# Fitting a helical minibinder to a bacterial single-stranded DNA-binding protein

How does a pair of helices grip a surface that is both charged and oily? This site on bacterial single-stranded DNA-binding protein mixes basic and nonpolar side chains along its strands, next to a long loop rich in acidic and hydrophobic residues. A binder has to cover the nonpolar patches without stranding charges away from water or a partner. All structures and binding effects here are computed, and only experiments could confirm them.

Target sequence: MNTTVISGRLVRNPGYNEVENEKGLHKIAKFVLAVRRNYSDEVSFIPVKAFAKKAEFARDYLIQGTKVMVEGEIVTGNYEDKDTGKKIYTTEVYANRIEFAGAKMVDRPPFPEDAEGFLEIPEGMEEEMPFR

Starting binder, 71 residues: SLLRRLIRIHRILRRRLRALKALFPMARGDDPEERRLVGQMVDTIDMLEELIYRIEEMIREAMRRGERASQ

In silico complex, binder last:
Amino acid sequence: MNTTVISGRLVRNPGYNEVENEKGLHKIAKFVLAVRRNYSDEVSFIPVKAFAKKAEFARDYLIQGTKVMVEGEIVTGNYEDKDTGKKIYTTEVYANRIEFAGAKMVDRPPFPEDAEGFLEIPEGMEEEMPFR
Amino acid sequence: SLLRRLIRIHRILRRRLRALKALFPMARGDDPEERRLVGQMVDTIDMLEELIYRIEEMIREAMRRGERASQ
Repeated sequence: MNTTVISGRLVRNPGYNEVENEKGLHKIAKFVLAVRRNYSDEVSFIPVKAFAKKAEFARDYLIQGTKVMVEGEIVTGNYEDKDTGKKIYTTEVYANRIEFAGAKMVDRPPFPEDAEGFLEIPEGMEEEMPFR
Repeated sequence: SLLRRLIRIHRILRRRLRALKALFPMARGDDPEERRLVGQMVDTIDMLEELIYRIEEMIREAMRRGERASQ
């Protein structure tokens, strides 16, 4: 079994690419989460890849600063740094699930929300409230 | 009125939250001090979002009371 669960905030908007090969079109999203350390006041920067439907979700719904929970597989690899010739070892999370992880205080039927997931307050709302 | 004050506070906090989140792309994580600073940013953003959500609940309740009173 290879699974991890992390929660953190996107450092930047996701990168999104499509790669076509003999197996078809492959959708890939990449982003980095700033994840709070448990026993330190630092964050870890954890790279995440998402594929197929998860890549589309990241493309369409995630922006810098968004807090998410990612459940996925830890994947290791390496590549050669062209400038130094050294192997660079990598560790990434391949997302199986991505969920919004913002702090919600109360679970009640909501009023409309804006694109950032906050209460949408119509212009002039105070002026429309009755005074009795 | 309380509702108008809550809405004004909500707008102010939303603007500050956006400004703080916009600093993330400047974080590089090159050393422990920067990683600690980003940690403080994450903590502050978390606290600010929690505060905004609490204010939103107060706004929702005030709106519900206003709707009942207008009956």

Each round mutates the reference, meaning the best design so far, and is compared with it.

## Helix 2 and the target's charged surface

Round 1 makes E50D, shortening a glutamate on the binder's helix 2 that has no lasting contact with the target. The mutation is predicted to be harmless, but brings no gain and is not kept. The aspartate finds no partner either, so the target probably sees little difference.

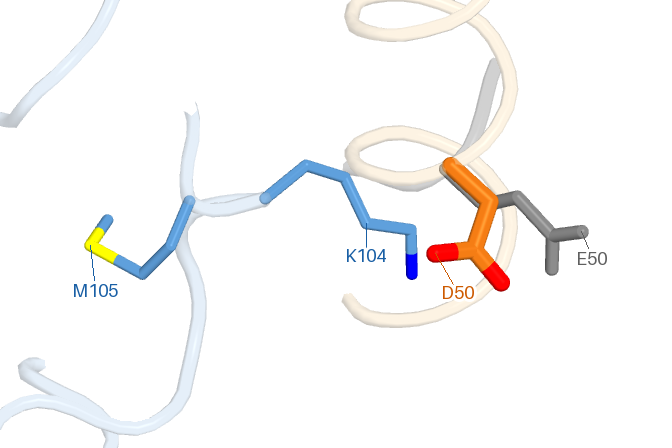
E50D near target K104 and M105, with the old side chain in gray, the new one in orange and target residues in blue. Throughout, dashed lines are the polar contacts of just the one model drawn; some don't hold up in repeat predictions, and the text doesn't count them.

Round 2 combines E56V and I59M on helix 2. Both original residues rest against target L119, and E56 also touches target F118 and hydrogen-bonds to the L119 backbone. The pair scores level with the reference and is set aside. The binder shifts, placing V56 against target V106 and M59 against target P110 and L119. New nonpolar packing may offset the lost hydrogen bond.

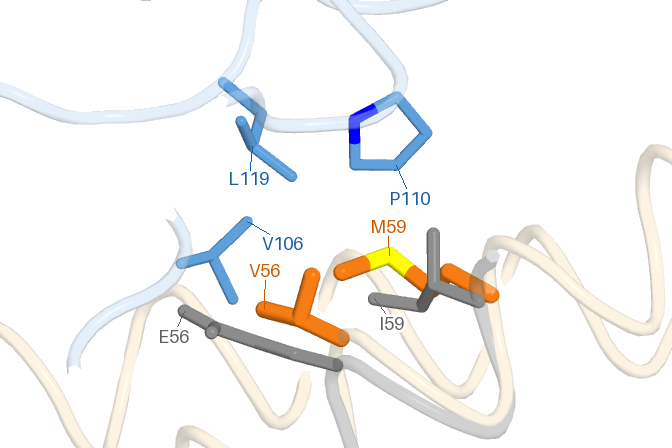
E56V and I59M with target V106, P110 and L119, the old binder overlaid on the new pose.

Round 3 pairs A27V, at a binder loop position without a steady partner, with D46E, whose helix 2 aspartate forms salt bridges to target R9 and K67. The variant is predicted to bind worse and is dropped. It has no reliably modelled pose, so its contacts are unknown. Glutamate's extra carbon might misalign the bridges, but the bulkier valine could also be responsible.

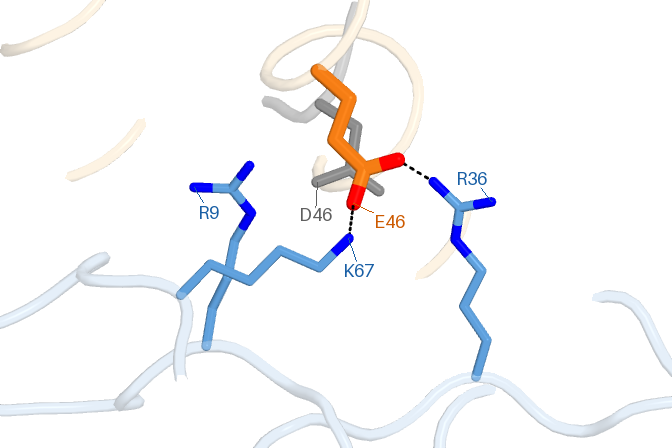
D46E with target R9, R36 and K67.

## Helix 1, the turn and the target's strands

Round 4 introduces H10R on helix 1 and G39A on helix 2. The histidine lies against target I121, while the glycine only grazes target R36, D41 and V43. This design is predicted to bind better, and both mutations enter the reference.

In a shifted pose, R10 meets target F111 and forms a salt bridge with target E113, and A39 nestles against target R36 and E42. Arginine plausibly suits the acidic loop, while alanine adds a methyl group for packing and favors a helix more than glycine does. Neither mutation can be credited alone.

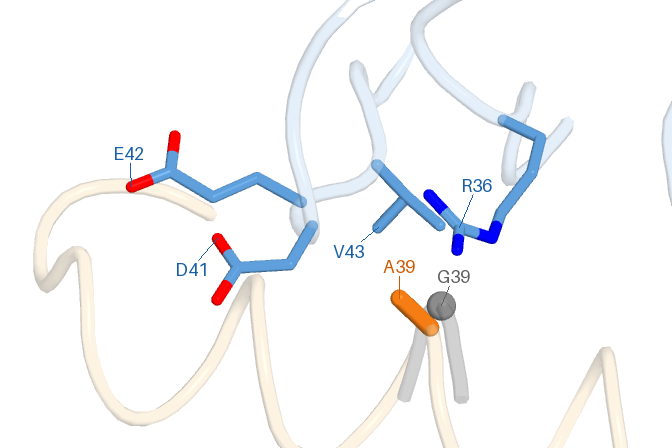
G39A with target R36, D41, E42 and V43.

Round 5 tries F24M and R35L. Near the end of helix 1, F24 contacts target R9, L10, V11 and Q64. Across the turn, R35 lies along target E42, V43 and F45, with a salt bridge to E42 and a backbone hydrogen bond to V43.

The variant scores far below the reference and is discarded. It cannot be placed on the target with confidence. Losing a flat aromatic surface and a charge pair together may strip away much of the grip on the strands, though each mutation's share is unknown.

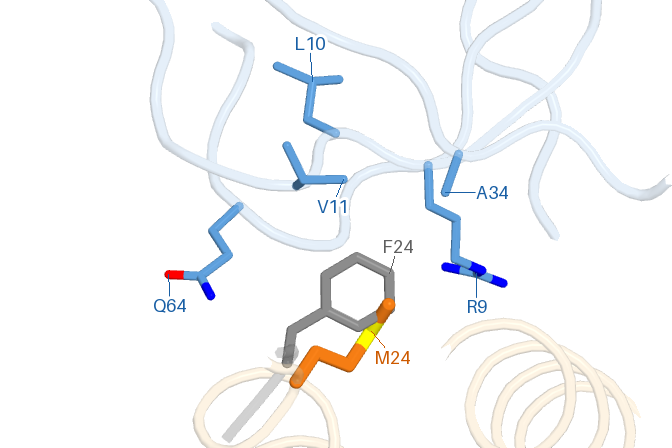
F24M overlaid on the earlier design's pose, with target R9, L10, V11, A34 and Q64.

Round 6 makes P25A at the end of helix 1, where the proline just brushes target V11. The design is predicted to bind far better and becomes the reference. A25 touches target Q64, and the backbones of binder A25 and A27 both hydrogen-bond to target R12. Binder F24 trades target Q64 for A34. Proline restricts the backbone and lacks an amide hydrogen, so removing it probably lets the turn settle more comfortably against the target.

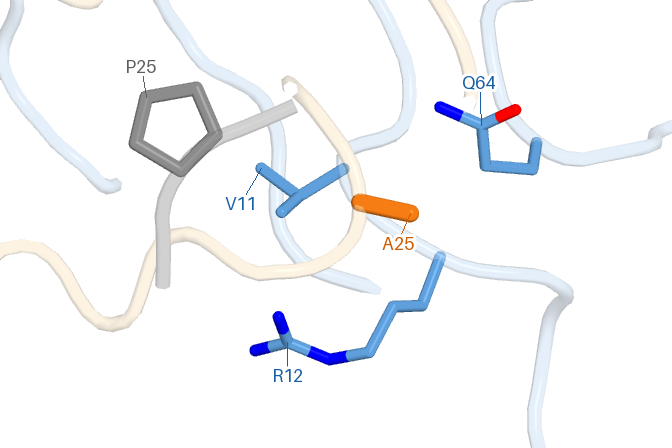
P25A with target V11, R12 and Q64, the old binder overlaid on the new pose.

Round 7 combines R35K and I59W. Binder R35 has its salt bridge to target E42 and backbone bond to V43, while binder I59 sits against target F111 and L119. Together the mutations are predicted to be harmful, and neither is kept.

K35 retains the backbone bond and touches target E42 and F45, but the salt bridge is gone. W59 keeps the isoleucine's partners and adds target P112. The cost could come from the missing charge pair or from accommodating a large ring.

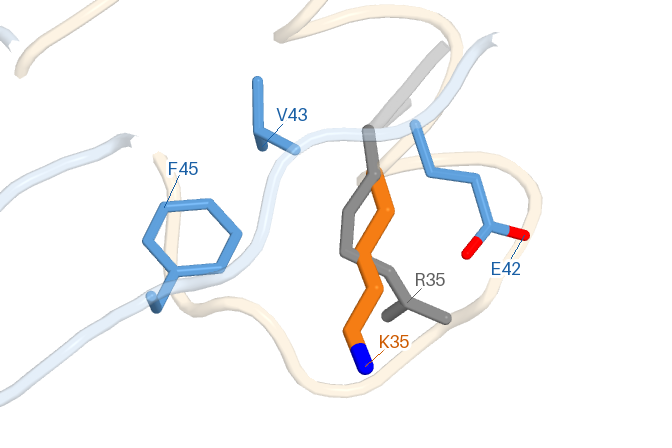
R35K with target E42, V43 and F45.

Round 8 makes Q40R, replacing a helix 2 glutamate that has no stable partner on the target. It scores above the reference and is carried forward. The arginine makes no lasting contact either, and binder R14 loses a salt bridge to target E113. The contacts do not explain this gain.

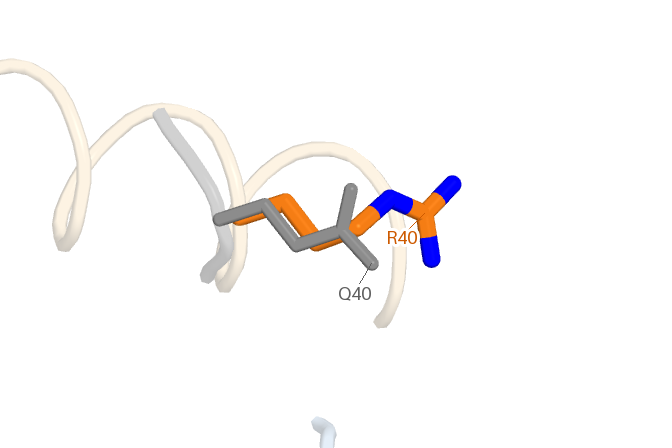
Q40R, with no target residue near enough to draw.

## Facing the target's proline-rich loop

Round 9 tests E56D. In the current reference, binder E56 pairs with target R108 and touches F111, but also lies near the like charge of target D114. Predicted binding is about the same, so E56 stays. The shorter aspartate contacts target P110 instead, while binder R10 and R14 gain hydrogen bonds to the backbone of target G117. Gains and losses seem to balance.

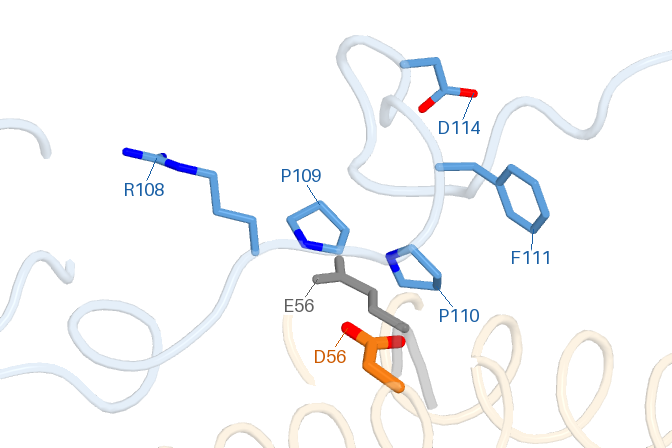
E56D with target R108, P109, P110, F111 and D114.

Round 10 makes R60F on helix 2. The arginine hydrogen-bonds to the backbone of target P109 and sits close to another positive charge, target R108. The variant scores level with the reference and is not adopted. F60 lies against target R108, F111 and P112. Added packing and relief from repulsion may only repay the lost hydrogen bond.

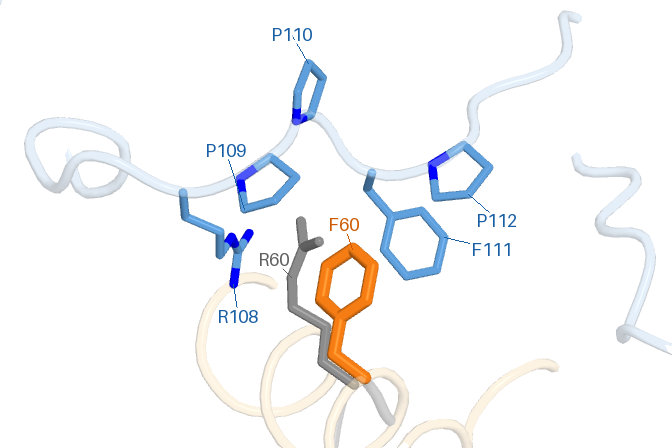
R60F with target residues R108 through P112.

Round 11 changes helix 1 with R10E and R11N. Both arginines form salt bridges to target E113, and R10 also reaches target D114 and F111. Despite the charge reversal, the pair is predicted to be harmless, and the reference stands. The binder moves so that E10 pairs with target R108 and N11 hydrogen-bonds to target E113. Because this loop carries both charges, it can apparently partner either sign.

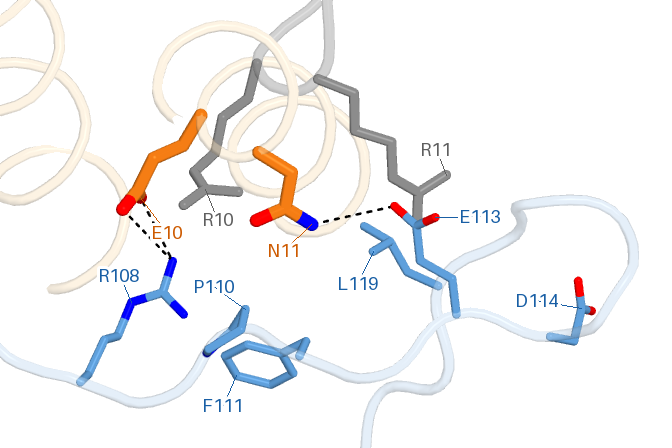
R10E and R11N with target R108, P110, F111, E113, D114 and L119.

## The isoleucines of helix 2

Round 12 makes I45S, where the binder's isoleucine leans on target R9. The variant is predicted to bind worse and is dropped. Serine still touches R9, but binder F24 loses target L10 and A34 as contacts around the turn rearrange. Arginine has a nonpolar stem, which isoleucine probably covers better than a small polar residue can.

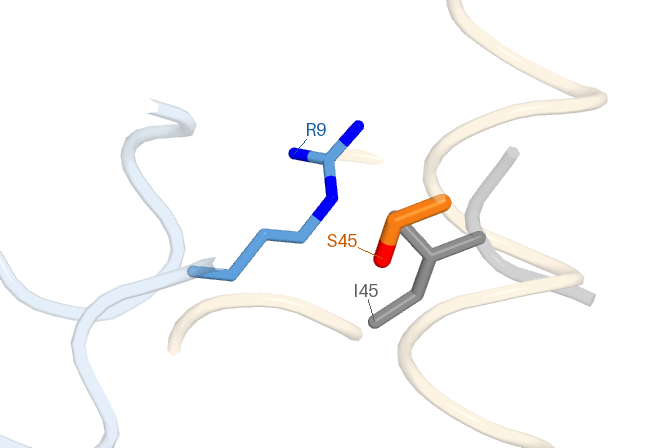
I45S with target R9.

Round 13 joins I59Q with R65K. Binder I59 rests on target F111, whereas R65 has no regular contact. The pair scores below the reference and is rejected. Q59 still meets F111 and adds a hydrogen bond to target E113, K65 stays unengaged, and binder I7 loses target L119 and I121. A polar amide may fit this oily neighborhood poorly, although its effect is not isolated.

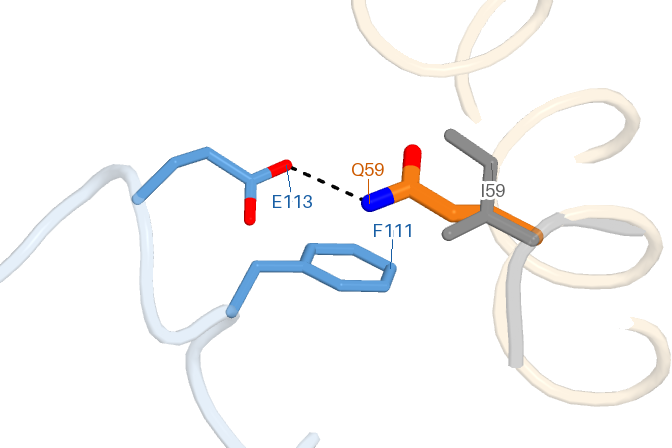
I59Q with target F111 and E113, the old binder overlaid on the new pose.

## The helix ends and the target's tail

Round 14 makes L2F at the start of helix 1, where leucine touches target F131. Predicted binding hardly changes, and the leucine stays. The phenylalanine holds no steady contact, which suggests that the original one contributes little.

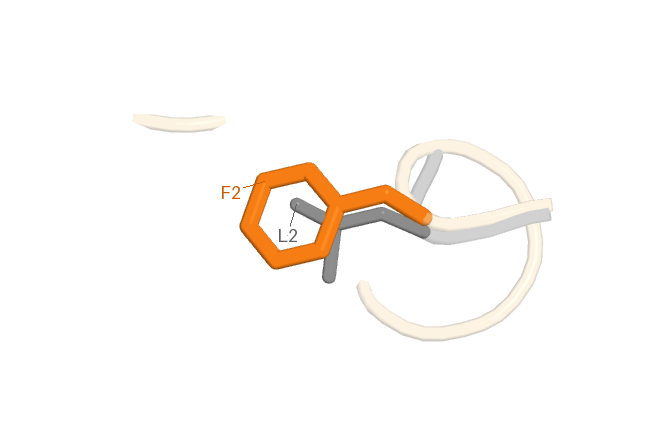
L2F, the old binder overlaid on the new pose, with no target residue near enough to draw.

Round 15 tries L3V next door, at another binder leucine touching target F131. It scores on a par with the reference and is not retained. The smaller valine only skims target M125, so close packing here also looks dispensable.

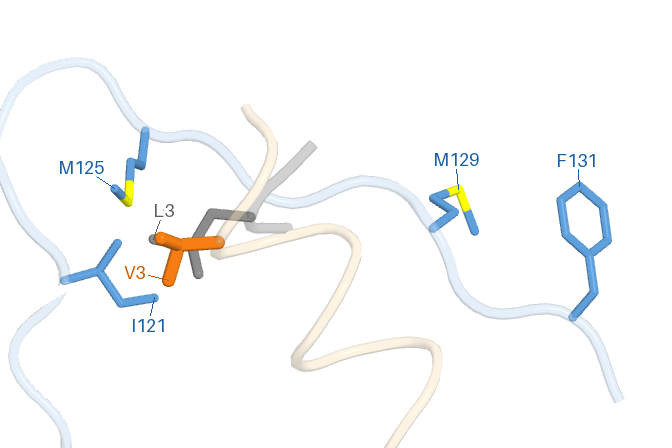
L3V with target I121, M125, M129 and F131.

Round 16 combines R4F and P32Q. Binder R4 contacts target I121 and forms a salt bridge with E126, while P32, early in helix 2, scarcely reaches target E42. The mutations are predicted to be harmless but are not kept. F4 holds on to I121 alone, and Q32 hydrogen-bonds to E42 as binder R36 loses its salt bridge there. The exchange appears roughly even.

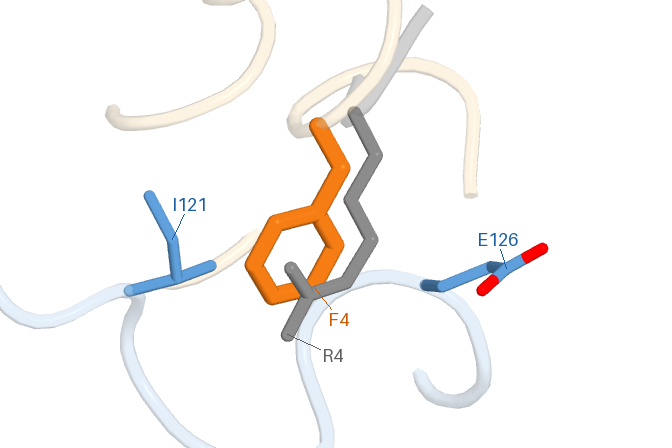
R4F with target I121 and E126.

Round 17 pairs E57A with R65Y on helix 2. E57 forms a salt bridge to target R108, and R65 has no settled partner. The variant scores level with the reference, which stays in place. A57 loses contact with the target, while Y65 reaches target M129. Binder R60 also no longer sits near target R108, so less repulsion and new packing may make up for the bridge.

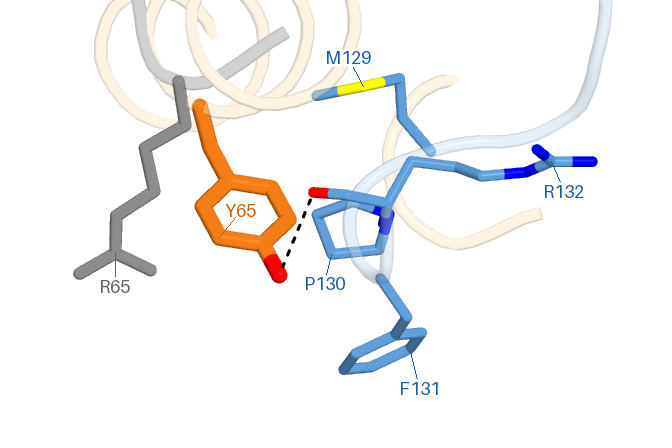
R65Y with target M129, P130, F131 and R132.

## The whole interface

The best design is the reference from round 8, carrying H10R, P25A, G39A and Q40R. It is predicted to bind far better than the starting binder, and its interface is modelled with confidence.

Final binder: SLLRRLIRIRRILRRRLRALKALFAMARGDDPEERRLVARMVDTIDMLEELIYRIEEMIREAMRRGERASQ

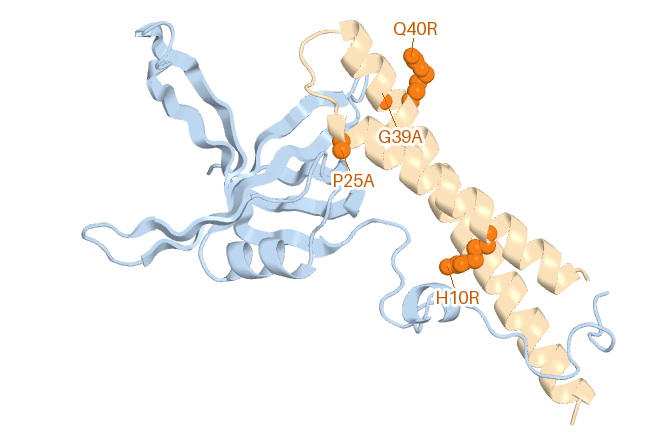
The final complex, with the target in pale blue, the binder in pale orange and side chains that differ from the start as orange spheres.

The predictions favor a close fit between the binder's turn and the target's strands and adjoining loops. The clearest evidence supports alanine over proline at binder position 25, with backbone hydrogen bonds to target R12, and nonpolar isoleucine over serine at 45, against target R9. Arginine at 40 is also favored, for no evident structural reason.

Paired mutations give less direct support for keeping an aromatic ring at binder position 24, arginine at 35 for target E42, and aspartate at 46 for target R9 and K67. Binder A39 and R10 are predicted to help together, though position 10 also accepts glutamate alongside R11N. Position 59 seems to suit a medium-sized hydrophobic residue, since methionine is tolerated while variants containing tryptophan or glutamine score lower.

Binder positions 2 to 4, 50, 56, 57 and 60 look more forgiving. The predictions leave room to vary these, and argue against putting proline back before the turn, shrinking the nonpolar cover on target R9, or disturbing the salt bridges around the strands.